# Reading a minibinder interface on a peroxiredoxin

An aspartate on one of the target's helices marked the centre of this site, offering its carboxylate to the binder beside a nonpolar proline and isoleucine. The target was a peroxiredoxin from the Terrabacteria group, and the binder was a 70-residue miniprotein.

Target: MTGKAVISLTTGLEDPERVTVAFLVAVGAAEEGRPTLMFLTKEAVRLVVPGTATGTACTGCPPLETLMKRYRAAGGTYLACPICVDAKGLDGTGFIDGAEVGGTVPMWRWIGDEGATTFSY

Starting binder: SRYSLEDDPDEIAREFYRDNYGNPPSPEKGRLSPEEREALRRLLRSSPDGEITNTQMYAFQKRWRREHAQ

Co-folded model of the target and the binder:
Amino acid sequence: MTGKAVISLTTGLEDPERVTVAFLVAVGAAEEGRPTLMFLTKEAVRLVVPGTATGTACTGCPPLETLMKRYRAAGGTYLACPICVDAKGLDGTGFIDGAEVGGTVPMWRWIGDEGATTFSY
Amino acid sequence: SRYSLEDDPDEIAREFYRDNYGNPPSPEKGRLSPEEREALRRLLRSSPDGEITNTQMYAFQKRWRREHAQ
Repeated sequence: MTGKAVISLTTGLEDPERVTVAFLVAVGAAEEGRPTLMFLTKEAVRLVVPGTATGTACTGCPPLETLMKRYRAAGGTYLACPICVDAKGLDGTGFIDGAEVGGTVPMWRWIGDEGATTFSY
Repeated sequence: SRYSLEDDPDEIAREFYRDNYGNPPSPEKGRLSPEEREALRRLLRSSPDGEITNTQMYAFQKRWRREHAQ
């Protein structure tokens, strides 16, 4: 059993390559058996709105929707910051499966005493 | 994070704002009206094990404010 991973993602589809890289890292962590959380802030909170990822495919990369399906199938989850959800005019109740609303304290409680390897995009 | 029927509803509200919005408590923040307090208790009673998630608390606060907006 390997330790937890947190991928902090602040970027949305204004930079689809960065988002795709973040998901490649997240899928890698989750498929290696790590408990994995994506903490979403700023534009990234839009990614858990159903349908947002559809059609995003960077050259040489798997489609984003495919990566997100793999991520969830491997047990990966999301935490979308309510400040950012509110600022973007989203209501937060219709997010994709595996996505919850929660700020920084819920994130730190998820990390817990055992810690986590963290990546930021 | 989960919130429990066994907790004081005003404490639940204060913790929710502190933990999710980073706001320091003020005397008014996290103080629920009697009606909102009872509505939160009803939600907690109807939930498995008398508990709700952070997302459910978020949804409750959003719904309450929408229905009681001036």

Every structure and binding outcome here was computed, and none was measured. Each mutant was made from the best design so far, called the parent, and compared with it. Substitutions always refer to the binder.

## Helix 1 and its neighbours

The first mutant was D19→N/N20→E/Y21→H/N54→R. Binder D19 had met target V105 and formed a salt bridge with R109, N20 and N54 had hydrogen-bonded to the target backbone at G103 and V101, and Y21 had lain against P82, I83 and that central aspartate, D86. The mutant was predicted to be a far weaker binder. It had no reliable docked structure, so the cause could not be localized.

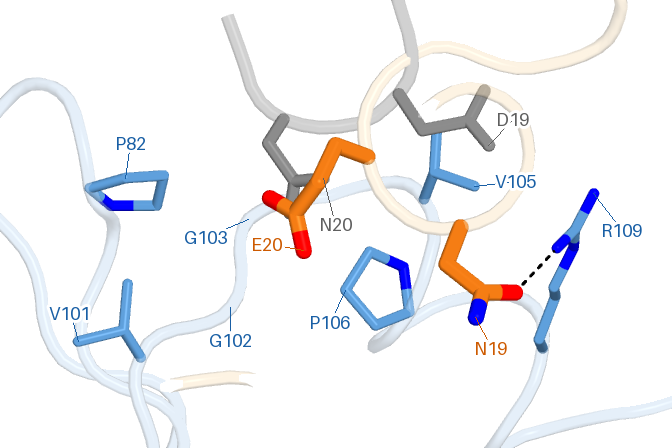
N20→E and D19→N near target P82, V105 and R109, with old side chains gray, new ones orange and target residues blue. In every panel, a dashed line is a polar contact in that particular model; only those that persist from model to model count as bonds in the text.

R18→N/D19→S/N20→R/Y21→F changed consecutive residues, including R18, which had sat near the like charge of target R109. Predicted binding weakened sharply, and the placement became uncertain. Any relief of repulsion may have been outweighed by removing D19's charge and the Y21 hydroxyl, which had hydrogen-bonded to target D86.

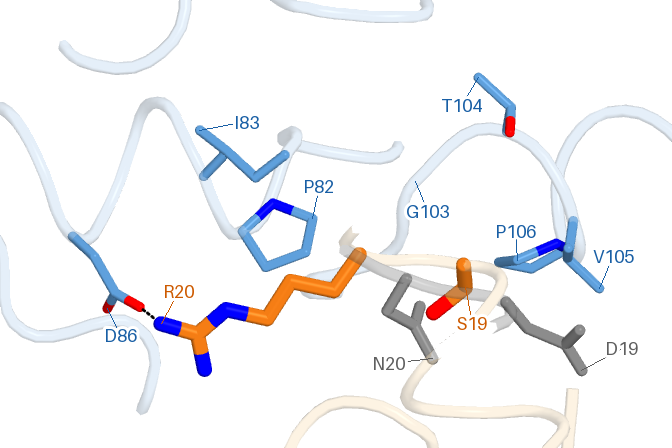
D19→S and N20→R near target P82, G103 and V105.

T53→S trimmed a methyl group from a strand residue that had only grazed target E100. Predicted affinity was conserved, and the parent stayed. Serine made the same faint contact, suggesting that the methyl contributed little.

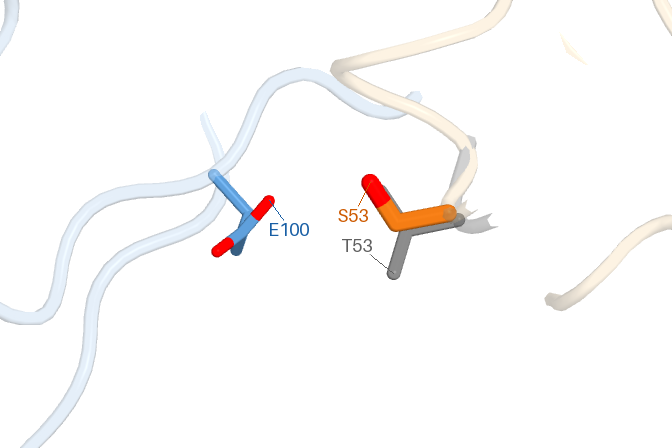
T53→S beside target E100.

Y21→D/K62→R altered partners of target D86: the tyrosine hydrogen-bonded to it, and the lysine formed a salt bridge. This mutant was modelled as a much weaker binder, with no dependable pose. Arginine retained the positive charge, so suspicion fell on replacing a packed ring with a carboxylate near another carboxylate.

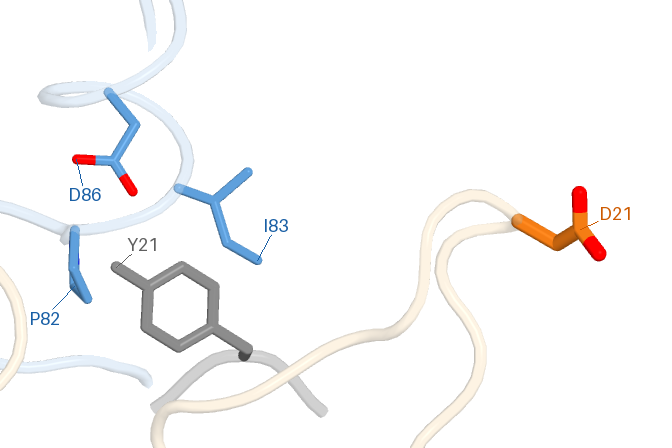
Y21→D, laid onto the parent's pose, with target P82, I83 and D86.

D19→E/N20→Q/N54→F/A59→G lengthened the residues facing target R109 and G103, replaced the asparagine bonded to V101, and removed a methyl resting on T93. Computed binding fell steeply, and no convincing complex emerged. Preserving the chemistry at 19 and 20 did not suffice, although the other substitutions could have been responsible.

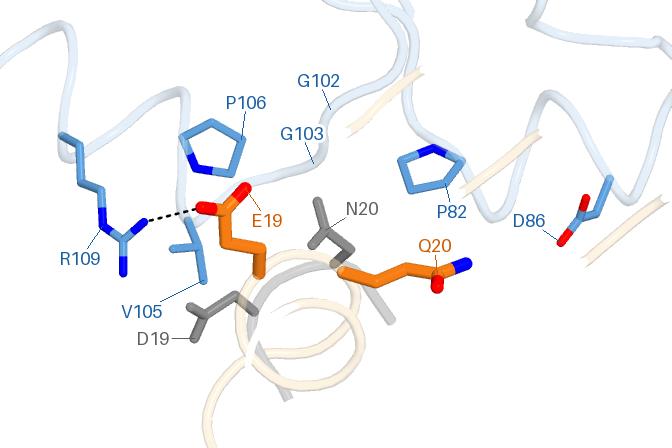
D19→E and N20→Q near target G103, V105 and R109.

R18→T/D19→F/Y21→L/K62→E replaced the charged residues facing target R109 and two partners of D86. Predicted affinity was severely compromised, and the docking was unreliable. The new side chains could rebuild neither salt bridge, and E62 would probably have repelled D86.

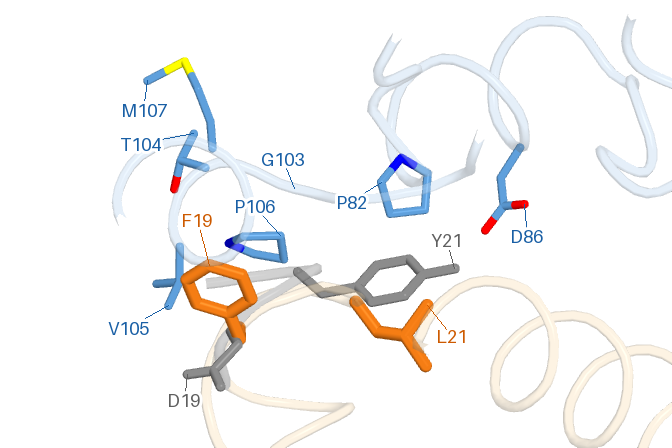
D19→F and Y21→L, laid onto the parent's pose, near target P82, D86 and V105.

## Helix 4 and the rest of the contact face

N20→Y/Y21→F/Y58→D/A59→F brought in Y58, which had packed against target P82, G92 and V101 and hydrogen-bonded to D86. The other positions had faced G103, D86 and T93. The mutant was predicted to bind far more weakly and could not be placed with confidence. Both tyrosine hydroxyls serving D86 were gone, a plausible cost.

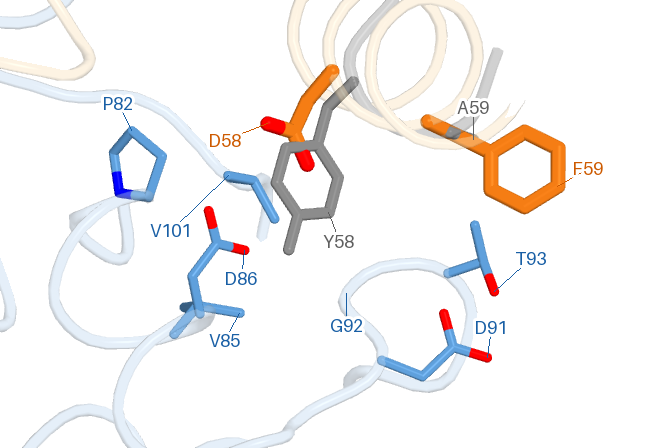
Y58→D and A59→F near target P82, D86, G92 and T93.

S1→A/Y21→N/N54→A/K62→R changed residues bonded to target R109, D86, the V101 backbone and D86 again, respectively. Modelled binding dropped greatly, leaving no trustworthy pose. Asparagine could still donate a hydrogen bond at 21, but probably lacked tyrosine's reach and packing surface.

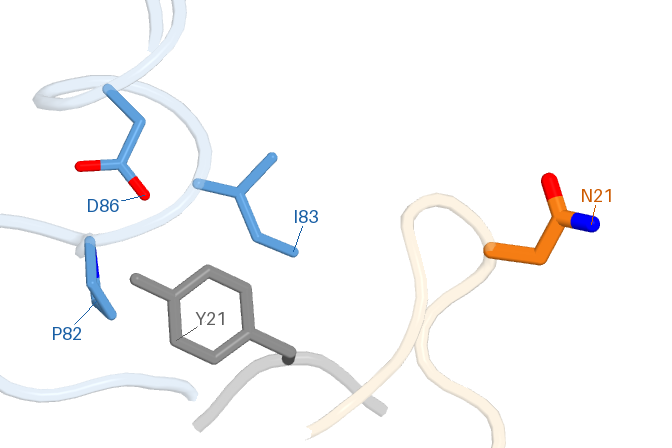
Y21→N, laid onto the parent's pose, with target P82, I83 and D86.

D19→Y/Y58→V replaced the aspartate paired with target R109 and the ring lying between P82 and V101. Expected affinity was heavily compromised, and the binding mode was unresolved. Either the missing charge or the much smaller side chain at 58 could have explained it.

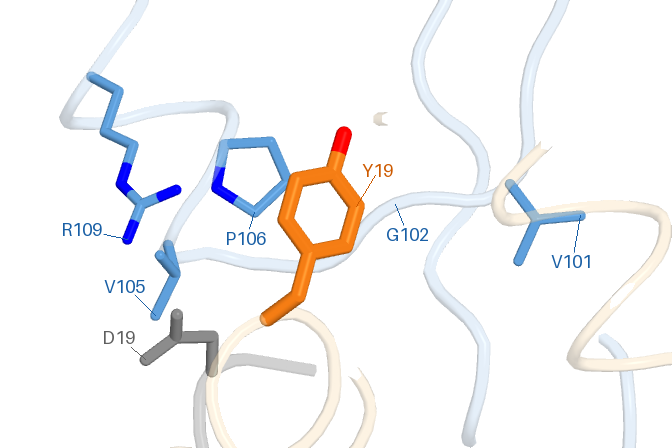
D19→Y near target V105, P106 and R109.

D19→Q/T55→D/Y58→L/A59→Y combined the partners of target R109, D86 and T93 with T55, which had hydrogen-bonded to E100 and the V101 backbone. This was a far weaker binder by prediction, lacking a credible pose. Aspartate at 55 may have repelled E100, and leucine had no hydroxyl for D86.

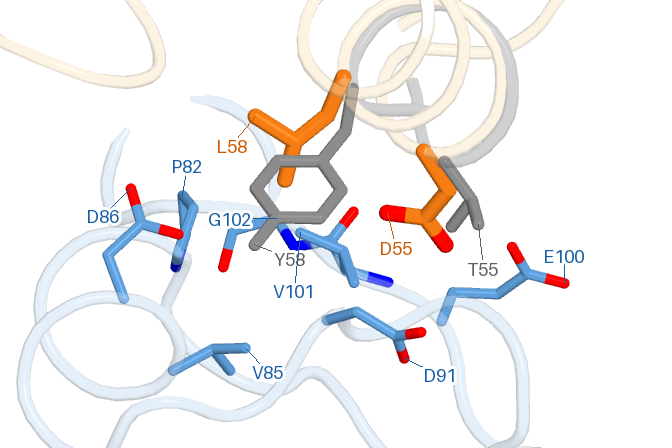
Y58→L and T55→D, laid onto the parent's pose, near target D86, E100 and V101.

S26→A/A59→I paired a helix 2 serine that had no steady contact with the alanine resting on target T93. Predicted binding improved, and this mutant became the parent. I59 packed against G92 as well as T93, binder Y58 gained contact with target V85, and A26 remained off the interface. Extra nonpolar packing was the likeliest explanation, though alanine might also have steadied helix 2.

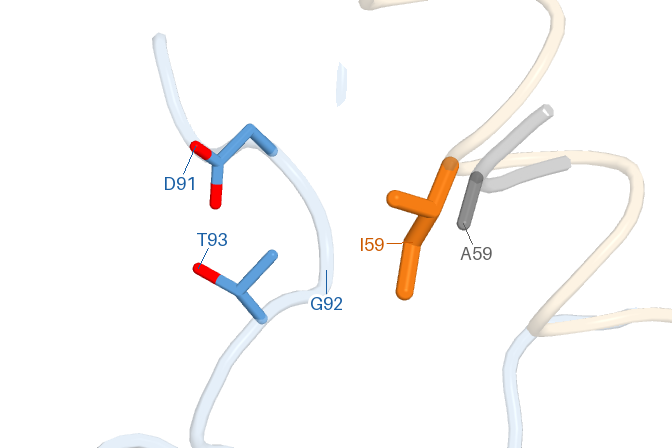
A59→I beside target D91, G92 and T93.

E6→R reversed the charge of a loop residue with no lasting target contact. Computed affinity was essentially unchanged, and the substitution was not kept. Arginine found no partner either, so the position was probably too remote to matter.

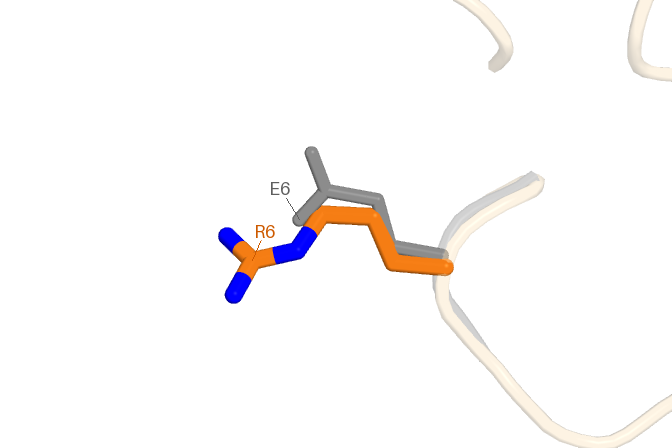
E6→R, with no target residue close enough to draw.

N20→D/T55→H/Y58→F/I59→S changed residues touching target P82 and G103, E100 and V101, the surface around D86, and G92 and T93, respectively. The mutant was predicted to be much weaker, and its position on the target was uncertain. It kept a ring at 58 but lost the hydroxyl, along with the amide donor at 20 and the bulk at 59, any of which might have mattered.

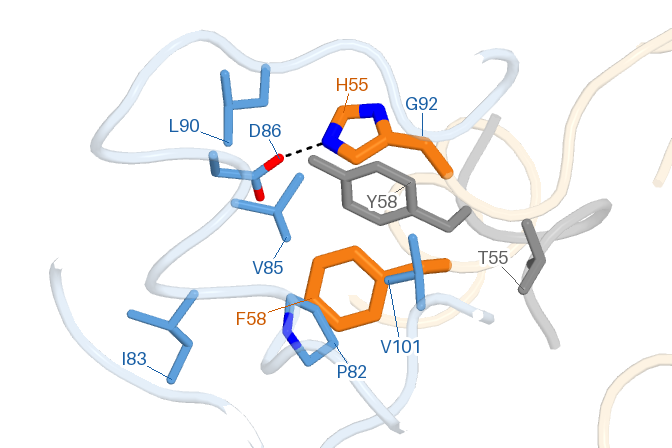
Y58→F and T55→H near target P82, D86 and V101.

## The loop after helix 1

G22→L/N23→D/T53→S/R65→K involved residues with no steady target contact, apart from T53's light touch on E100. Modelled binding improved, and all four substitutions passed to the new parent. L22 brushed target T104 and V105, binder R66 gained a salt bridge to D91, and the other substituted residues made no new contacts. T53→S had been neutral alone, so the gain probably came from among the other three.

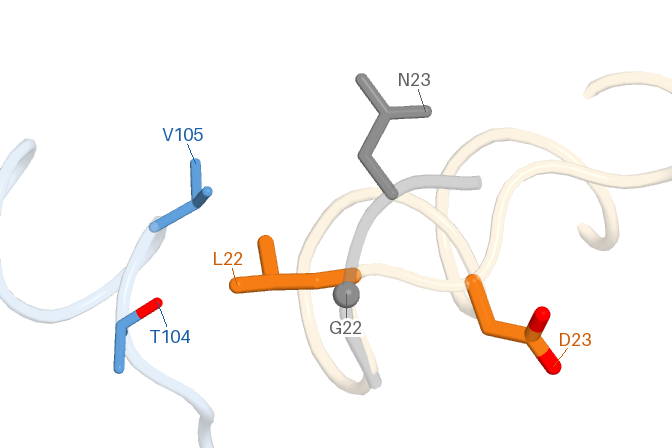
G22→L and N23→D near target T104 and V105.

D19→Y/L22→V/K62→N/R66→N replaced the residues forming salt bridges to target R109, D86 and D91, and shortened the leucine near V105. Predicted affinity was greatly compromised. Y19 packed on V105 and P106, V22 grazed T104, N62 only skimmed D86, L90 and D91, and N66 had no steady partner. Binder N20 also lost its bond to G103, Y21 its packing on D86, and R18 its proximity to R109. Aromatic packing apparently could not repay the lost polar contacts.

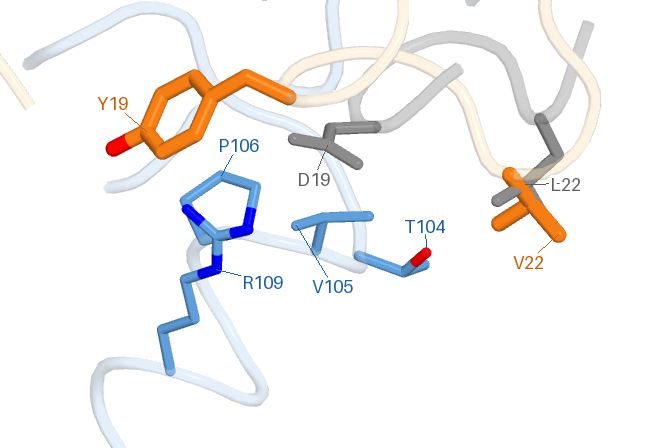
D19→Y and L22→V near target T104, V105, P106 and R109.

P25→D replaced a loop proline that made no stable contact with the target. This mutant was predicted to be the stronger binder and was kept. D25 made no steady contact either, and the bridge from binder R66 to target D91 disappeared, so the contacts did not explain the gain. Aspartate can cap the start of a helix and might have done so for helix 2.

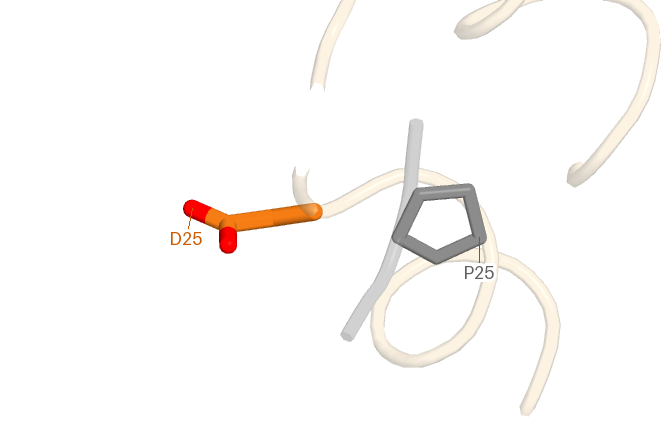
P25→D, with no target residue near enough to show.

## The whole interface

That last mutant was the best overall, carrying G22→L/N23→D/P25→D/S26→A/T53→S/A59→I/R65→K. It was predicted to bind far better than the starting design, with a confidently modelled interface.

Final binder: SRYSLEDDPDEIAREFYRDNYLDPDAPEKGRLSPEEREALRRLLRSSPDGEISNTQMYIFQKRWKREHAQ

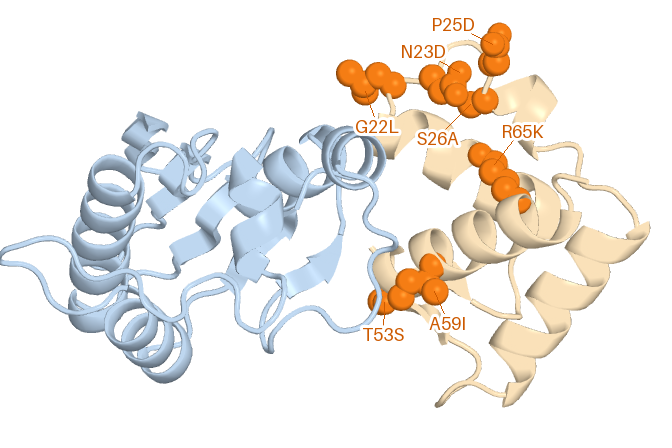
The final complex, with the target pale blue, the binder pale orange and side chains that differ from the start as orange spheres.

The predictions favored surrounding target D86 with tyrosines at binder positions 21 and 58, whose hydroxyls bonded to it while their rings covered P82 and its neighbours, and with a lysine at 62. They also favored aspartate at 19 for target R109 and V105, and small polar side chains at N20, N54 and T55 for the backbone of G103 and V101 and for E100. A branched nonpolar residue at 59 appeared to suit G92 and T93.

The changes to avoid, by these predictions, were removing those charges, rings or hydroxyls and placing acids near target D86 or E100. Those positions were only ever changed in combination, so their individual importance remained an inference. The predicted gains came with the central contacts preserved and the substitutions confined to position 59 and the periphery.